Substitutions in a nanobody against a bacterial glutaredoxin domain-containing protein

Target sequence: MAGDKPIVYTLPDCPTCLKLKLAWRRRGQPFEERMVSQRQDWLNEALALADTVPIIVWPDGRVEVGFEGEEG

Starting nanobody, numbered sequentially along the chain: QVKLEESGGGSVQAGGSLRLSCAASGHTLRNSNVGWFRQVPGKEREGVARIRLKDGSTWYADSVRDRFTISQDNAKNTVYLQMNSLKLEDTAIYYCTLFLGARLEDESSAVVWGQGTQVTVSS

The two are predicted to dock like this:
Amino acid sequence: MAGDKPIVYTLPDCPTCLKLKLAWRRRGQPFEERMVSQRQDWLNEALALADTVPIIVWPDGRVEVGFEGEEG
Amino acid sequence: QVKLEESGGGSVQAGGSLRLSCAASGHTLRNSNVGWFRQVPGKEREGVARIRLKDGSTWYADSVRDRFTISQDNAKNTVYLQMNSLKLEDTAIYYCTLFLGARLEDESSAVVWGQGTQVTVSS
């Protein structure tokens, strides 16, 4: 099941990542967080997709980098 | 998986030059953020230089500005640190790093580290 909710790659010291998580939790948008400092496979996935976090991978495969015009 | 291997370290007299190389395996650097840190034993690690390969922007610590140049070789999946006019205080272990962050001064976005290469500058 390639996910019915977006995946978000994050780092712990990423202000834009925190902004995304707070906004989506408040709105009730489900998502799977992959904090890349916690697992090597998540880090490898993120590095293949972009050079900064947050990285959003939508269920249809669309990739977005950043949140509301911000990154990092 | 993603690994960084530094080379080019060694001993050199003050005023000399060295070129460090950072080769990546398991990852293509073309659209990455890559940089160098250095550490003198017993002291805190400090950032030396970074490059965002996506747009070519660079950052240098004030202590190395105008003496060090970070660059890449597109064909070799390798980033270089050219170190000119070396000083005794440049003696350190130099680490290549990958970052997941757009801000070039943000050390908290460092996610992959090499094993380090020793640079020793003597008088």

Every structure, gain, loss and tie described here was computed rather than measured.

1. Against the starting design, the first incumbent, S32A with K54R and S109D likely lost on binding by a wide margin. Arg54 in CDR2 gained a salt bridge to target Asp51, while Ala32 and Asp109 only grazed the target. Elsewhere, binder Arg52 lost its salt bridge to target Glu71, and Arg103 its hydrogen bond to target Gly72. The new charge pair apparently did not cover the losses.

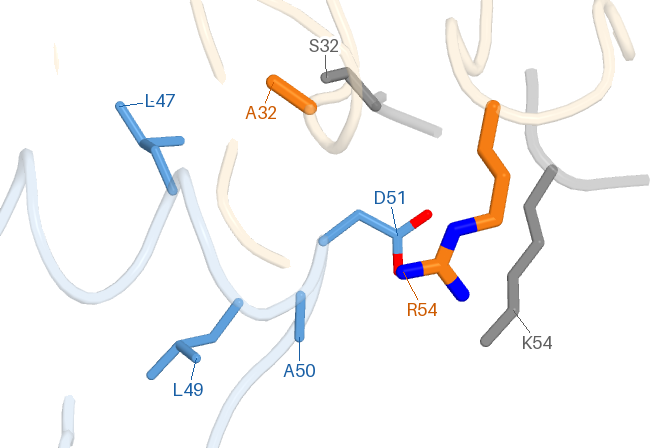
K54R and S32A near target Leu47, Ala50 and Asp51, with old side chains gray, new ones orange and target residues blue. In every panel, a dashed line is a polar contact in that particular model; the text counts only contacts that most of the models share.

2. The complex bearing L98I, L100Q and R103K was likely far looser than the incumbent's. In CDR3, Leu98 had rested on target Leu47, Leu100 had packed against target Leu47, Asp51, Thr52 and Val53, and Arg103 had bonded to the target backbone. The candidate gave no reliable pose. A polar glutamine plausibly suited that partly hydrophobic site poorly, but its effect was not isolated.

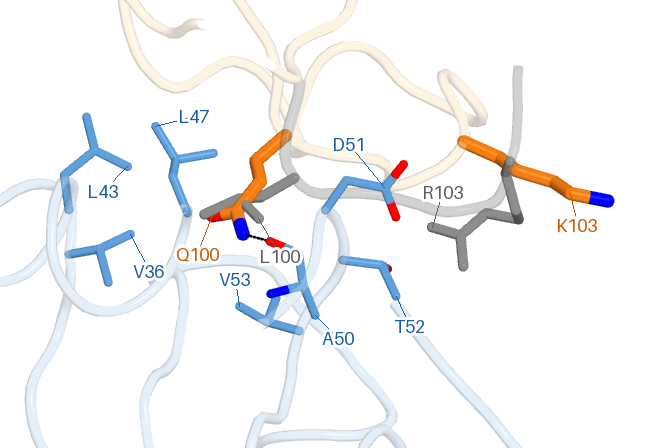
L100Q and R103K with target Leu43, Leu47, Asp51, Thr52 and Val53.

3. In a word, the prediction for S109D alone was worse. This CDR3 position only brushed target Leu11, whether as serine or aspartate, and binder Arg103 lost its hydrogen bond to the backbone of target Gly72. In this setting, the added charge brought no new contact.

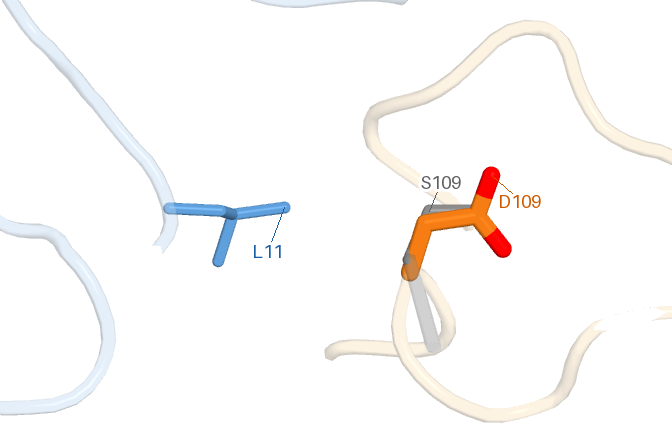
S109D beside target Leu11.

4. Against the incumbent, N33D likely lost on binding. Asn33 in CDR1 had packed on target Asp51 and hydrogen-bonded to its backbone, whereas Asp33 kept no steady contact. Binder Ser32 picked up a bond to Asp51, but Arg52 lost its salt bridges to both target Asp51 and Glu71. Replacing a hydrogen-bond donor with an acid probably sat badly beside another acid.

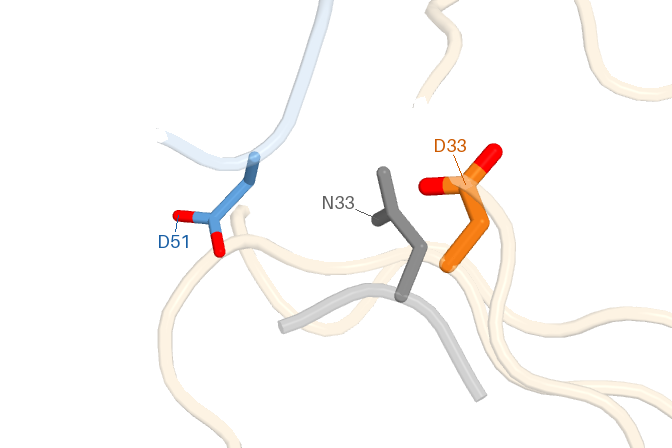
N33D beside target Asp51.

5. With L98F, F99H and V112F in CDR3, the complex was likely much looser. Phe98 packed on target Leu47 as leucine had, His99 remained at the margin of target Asp51, and Phe112 turned a glancing contact with target Leu43 and Leu47 into real packing. Binder Asn33 stopped packing on Asp51, but the contacts did not explain so large a drop.

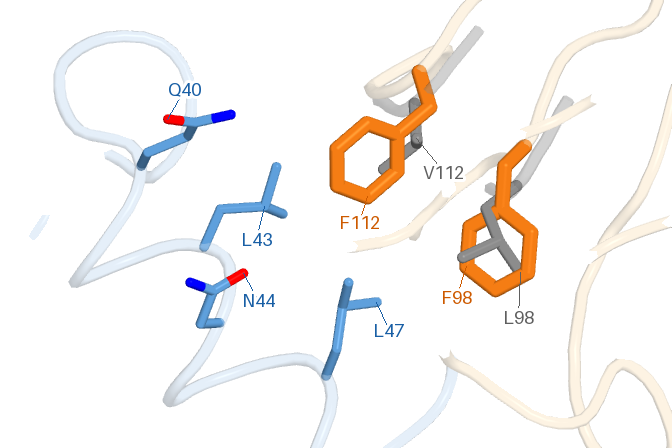
V112F and L98F near target Gln40, Leu43, Asn44 and Leu47.

6. The computed verdict on S32G was worse. Ser32 in CDR1 had scarcely met target Asp51, and glycine formed a backbone hydrogen bond to it. Binder Asn31 and Leu100 also gained bonds, but His27 came off target Leu47, Asn33 stopped packing on Asp51, and Arg52 lost target Glu71. Glycine's flexibility may have let the loop rearrange at a net cost.

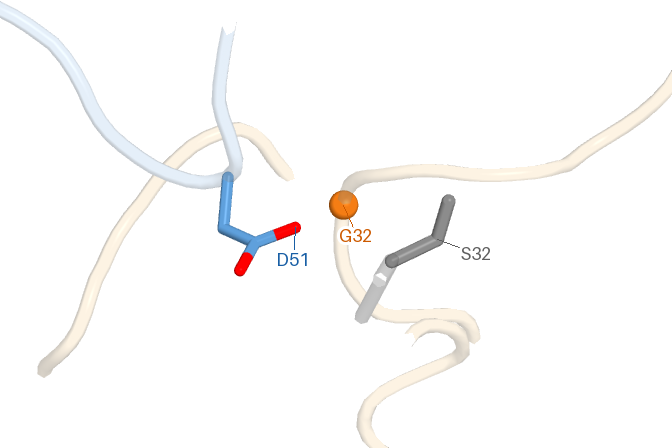
S32G beside target Asp51.

7. Against the incumbent, L98Y with F99Y and L100S likely lost heavily on binding. The two leucines had shared target Leu47, with Phe99 contributing little direct contact, and the candidate could not be placed with confidence. Serine would leave much of Leu100's space empty, although either tyrosine could also have disturbed CDR3.

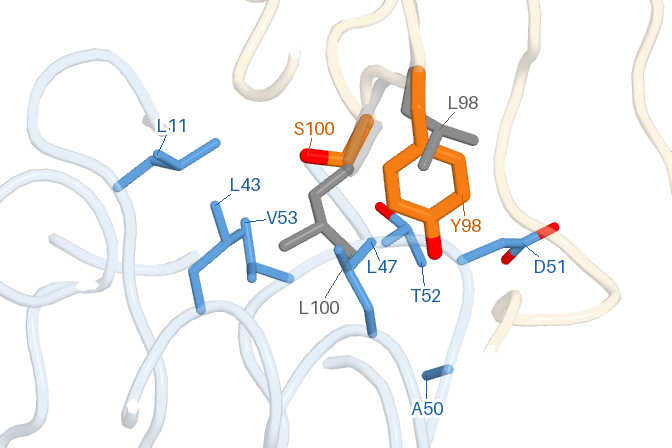
L100S and L98Y overlaid on the earlier pose, with target Leu43, Leu47, Asp51 and Val53.

8. The complex bearing S32A, G101K and E107W was likely tighter, and this candidate became the incumbent. Lys101 in CDR3 kept glycine's backbone bond to target Asp51, while adding packing on target Leu11 and a hydrogen bond to the backbone of target Asp13. Lysine suited both roles, having a long hydrocarbon stem and a donor at its tip. Ala32 touched only lightly, and position 107 had no steady contact before or after. Binder His27 and Asn31 gained contacts, while Arg52 lost target Glu71. Lys101 was the most visible contributor, but it was never tested alone.

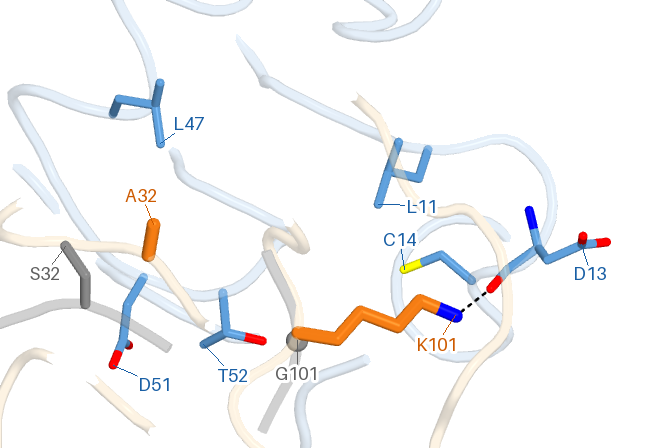
G101K and S32A with target Leu11, Asp13, Leu47 and Asp51.

9. Taken together, R52K, L100R and R103L were predicted to be far worse. They replaced the binder's salt bridge partner for target Asp51, the leucine lying against target Leu47, and the arginine now bonded to the backbone of target Glu71. No dependable pose emerged, so the loss could not be traced to any one of them.

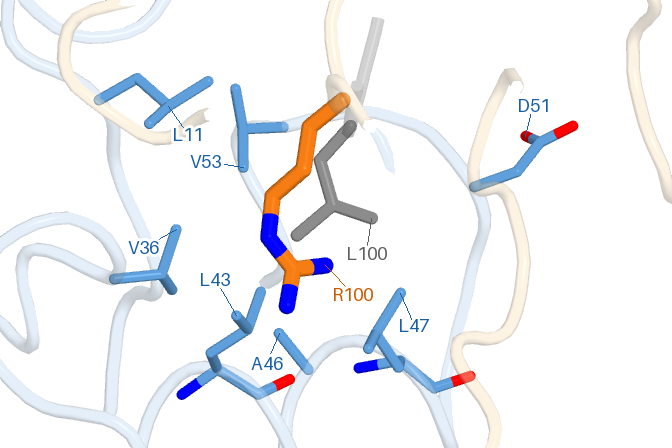
L100R overlaid on the earlier pose, among target Val36, Leu43, Leu47, Asp51 and Val53.

10. Against the incumbent, N33R likely lost on binding. Asn33 had only a faint contact with target Asp51 by this stage, whereas arginine made a salt bridge and hydrogen bonds to its backbone and to target Thr52. However, binder Lys101 lost its backbone bond to Asp51, and Ala102 lost its bond and packing with Thr52. The long side chain seemed to compete with CDR3 for the same target loop.

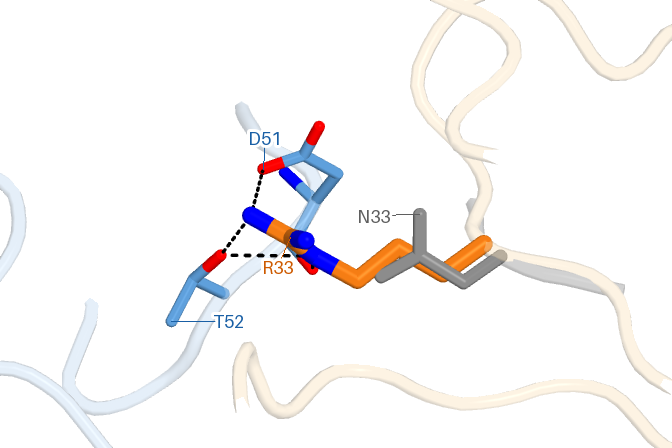
N33R with target Asp51 and Thr52.

11. With L98M, S109P and V112I, the complex was likely looser. Met98 and Ile112 packed more fully on target Leu47 and Leu43, respectively. Ser109, though, had come to pack on target Leu11 and hydrogen-bond to both the side chain and backbone of target Asp13, which proline merely grazed. Proline has no hydrogen to donate, a plausible cost here, and binder His27 and Asn31 lost contacts too.

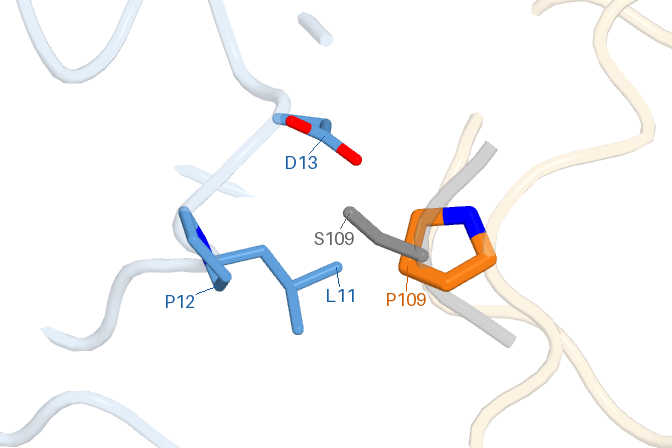
S109P near target Leu11, Pro12 and Asp13.

12. The forecast for R52E was far worse. Arg52 in CDR2 had formed a salt bridge with target Asp51, and the glutamate candidate yielded no trustworthy pose. As a lone substitution, this was good evidence that the position mattered, most likely because the charge reversal turned attraction into repulsion.

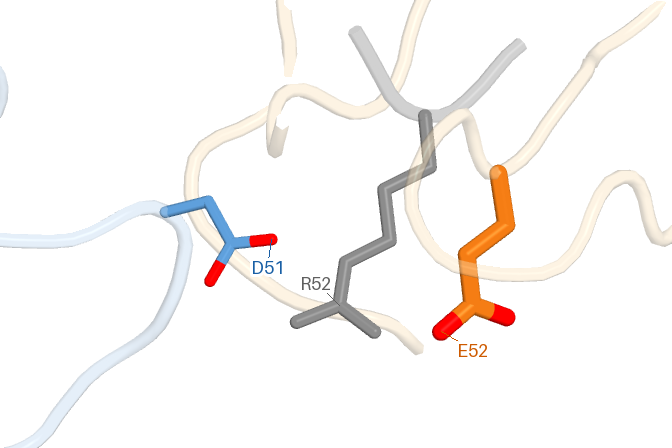
R52E beside target Asp51.

13. Against the incumbent, S109D likely won on binding, and it was carried forward. Asp109 gave up serine's bond to the side chain of target Asp13 but kept the bond to its backbone, and its packing spread from target Leu11 to Pro12 and Asp13. This apparently outweighed having two acids close together. The same substitution had lost in candidate 3, so its value depended on the substitutions of candidate 8, which may have seated CDR3 closer to this loop.

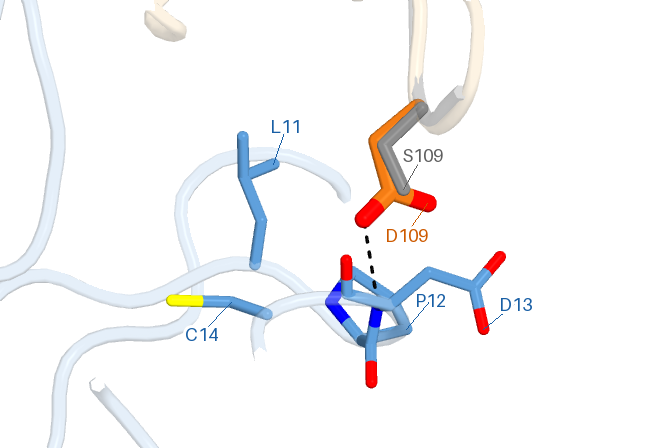
S109D with target Leu11, Pro12, Asp13 and Cys14.

14. The complex bearing L53V was likely tighter, making it the new incumbent. Neither leucine nor valine at this CDR2 position had steady contact with the target, so the effect was presumably indirect. Binder Leu100 gained packing on target Val36 and Leu43, and Arg103 bonded to the backbone of target Glu71. In exchange, Leu98, Lys101 and Val111 each lost a contact. The smaller residue beside binder Arg52 may have let the loops settle differently.

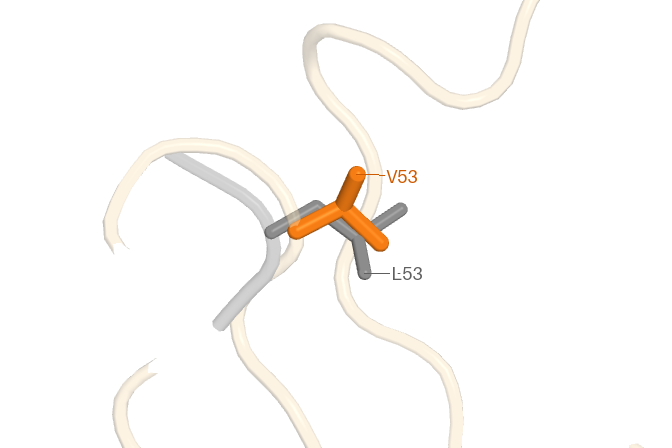
L53V, with no target residue close enough to be drawn.

15. As a set, L100R, R103Q and D109E were predicted to be far worse. Leu100 had been packed among target Val36, Leu43, Leu47 and Asp51, while Arg103 and Asp109 had bonded to the backbones of target Glu71 and Asp13. The candidate's pose was too uncertain to read. Burying a charge at position 100 was a likely liability, though again not an isolated one.

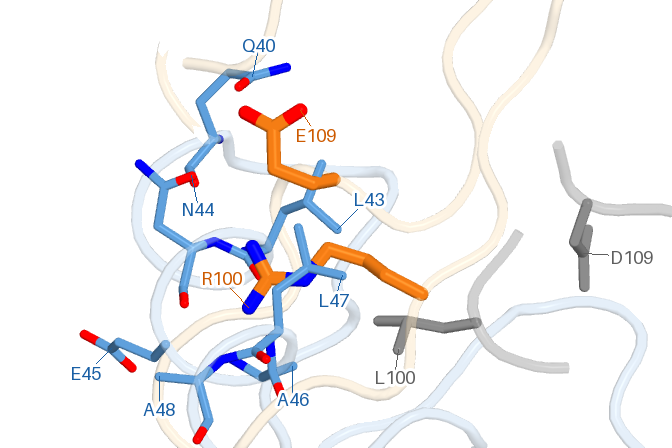
L100R and D109E overlaid on the earlier pose, with target Gln40, Leu43, Asn44 and Leu47.

16. Against the incumbent, N33Y likely lost badly on binding. Tyrosine packed on target Asp51 in place of asparagine's hydrogen bond to its backbone. Despite some gains elsewhere, binder Leu100 lost its packing on target Val36 and Leu43 and its backbone bond to target Val53. As with arginine, extra bulk at position 33 appeared to unsettle CDR3.

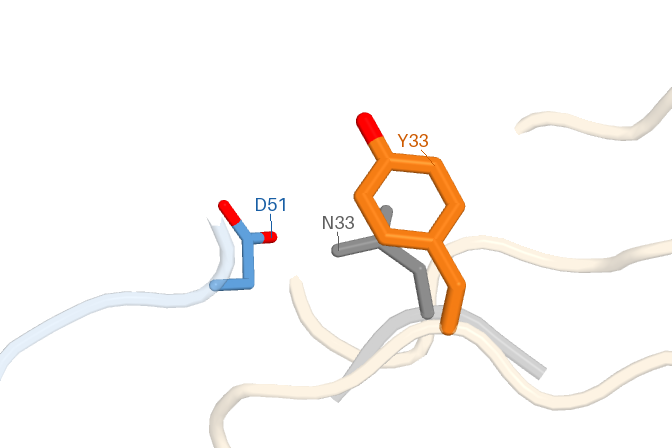
N33Y beside target Asp51.

17. With H27L in CDR1, the complex was likely looser. His27 had packed on target Asn44 and Leu47 and hydrogen-bonded to the Asn44 backbone, whereas leucine kept only Leu47. Binder Val2 and Asn31 also lost their bonds to this helix, although Arg52 and Leu100 gained contacts. The site seemed to favor a side chain able to both pack and hydrogen-bond.

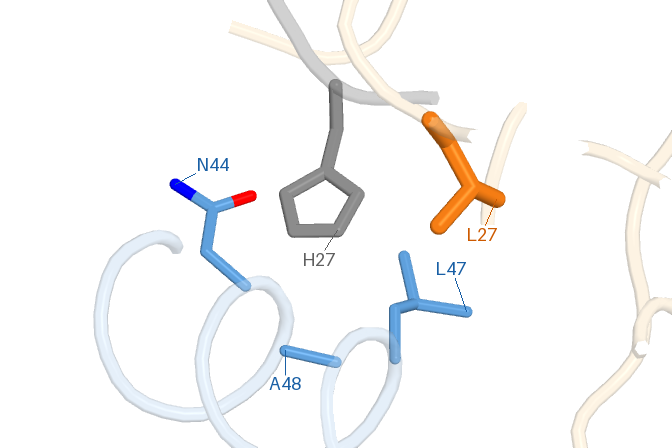
H27L with target Asn44, Leu47 and Ala48.

18. The computed verdict on S108P was far worse. Ser108 in CDR3 had packed on target Asp13, which proline hardly reached. The changes extended well beyond it: binder Val2 and Asn31 lost hydrogen bonds to target Gln40 and Leu47, and His27 shifted its contacts from target Asn44 toward Leu47. Proline's rigid backbone may have reshaped CDR3 and moved the whole nanobody.

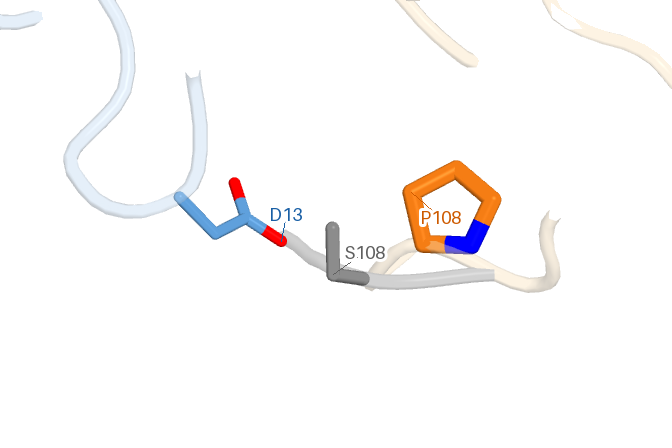
S108P beside target Asp13.

The best design was candidate 14, which carried S32A, L53V, G101K, E107W and D in place of serine at 109 (S109D). It had a confidently modelled interface and was predicted to bind far better than the start.

Final sequence: QVKLEESGGGSVQAGGSLRLSCAASGHTLRNANVGWFRQVPGKEREGVARIRVKDGSTWYADSVRDRFTISQDNAKNTVYLQMNSLKLEDTAIYYCTLFLKARLEDWSDAVVWGQGTQVTVSS

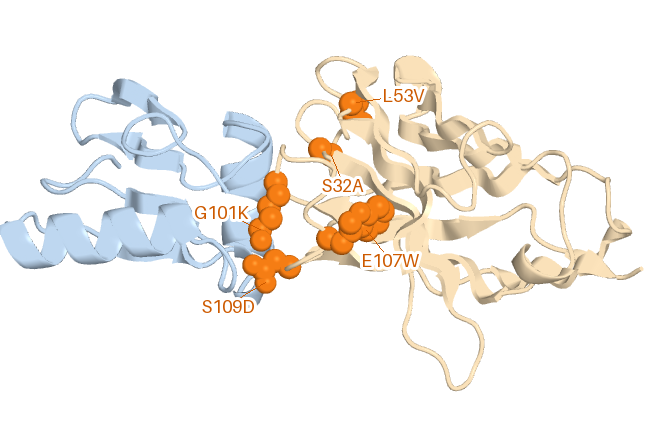
The final complex, with the target pale blue, the binder pale orange and the side chains that differ from the start as orange spheres.

The predictions favored a hydrophobic side chain at binder position 100, where leucine packed among target Val36, Leu43 and Leu47 and paired its backbone with target Val53. Every candidate with a polar or charged replacement lost its pose, though all carried other substitutions. Around target Asp51, they favored a positive charge at binder 52 and a compact, neutral donor at 33, where asparagine beat aspartate, arginine and tyrosine. At binder 27, histidine was preferred over leucine against target Asn44 and Leu47.

At the target's Leu11 to Asp13 loop, the favored arrangement was a long, donor-tipped lysine at binder 101, serine at 108 and aspartate at 109, the last only once candidate 8's substitutions were present. Binder Ala102 and Arg103 completed the contacts at target Thr52 and Glu71, and the smaller valine at binder 53 helped without touching the target.

The predictions argued against acids at binder 33 or 52, bulk at 33, glycine at 32, and proline at 108 and possibly 109. Added salt bridges or packing often accompanied a predicted loss, so each new contact had to be weighed against those it displaced.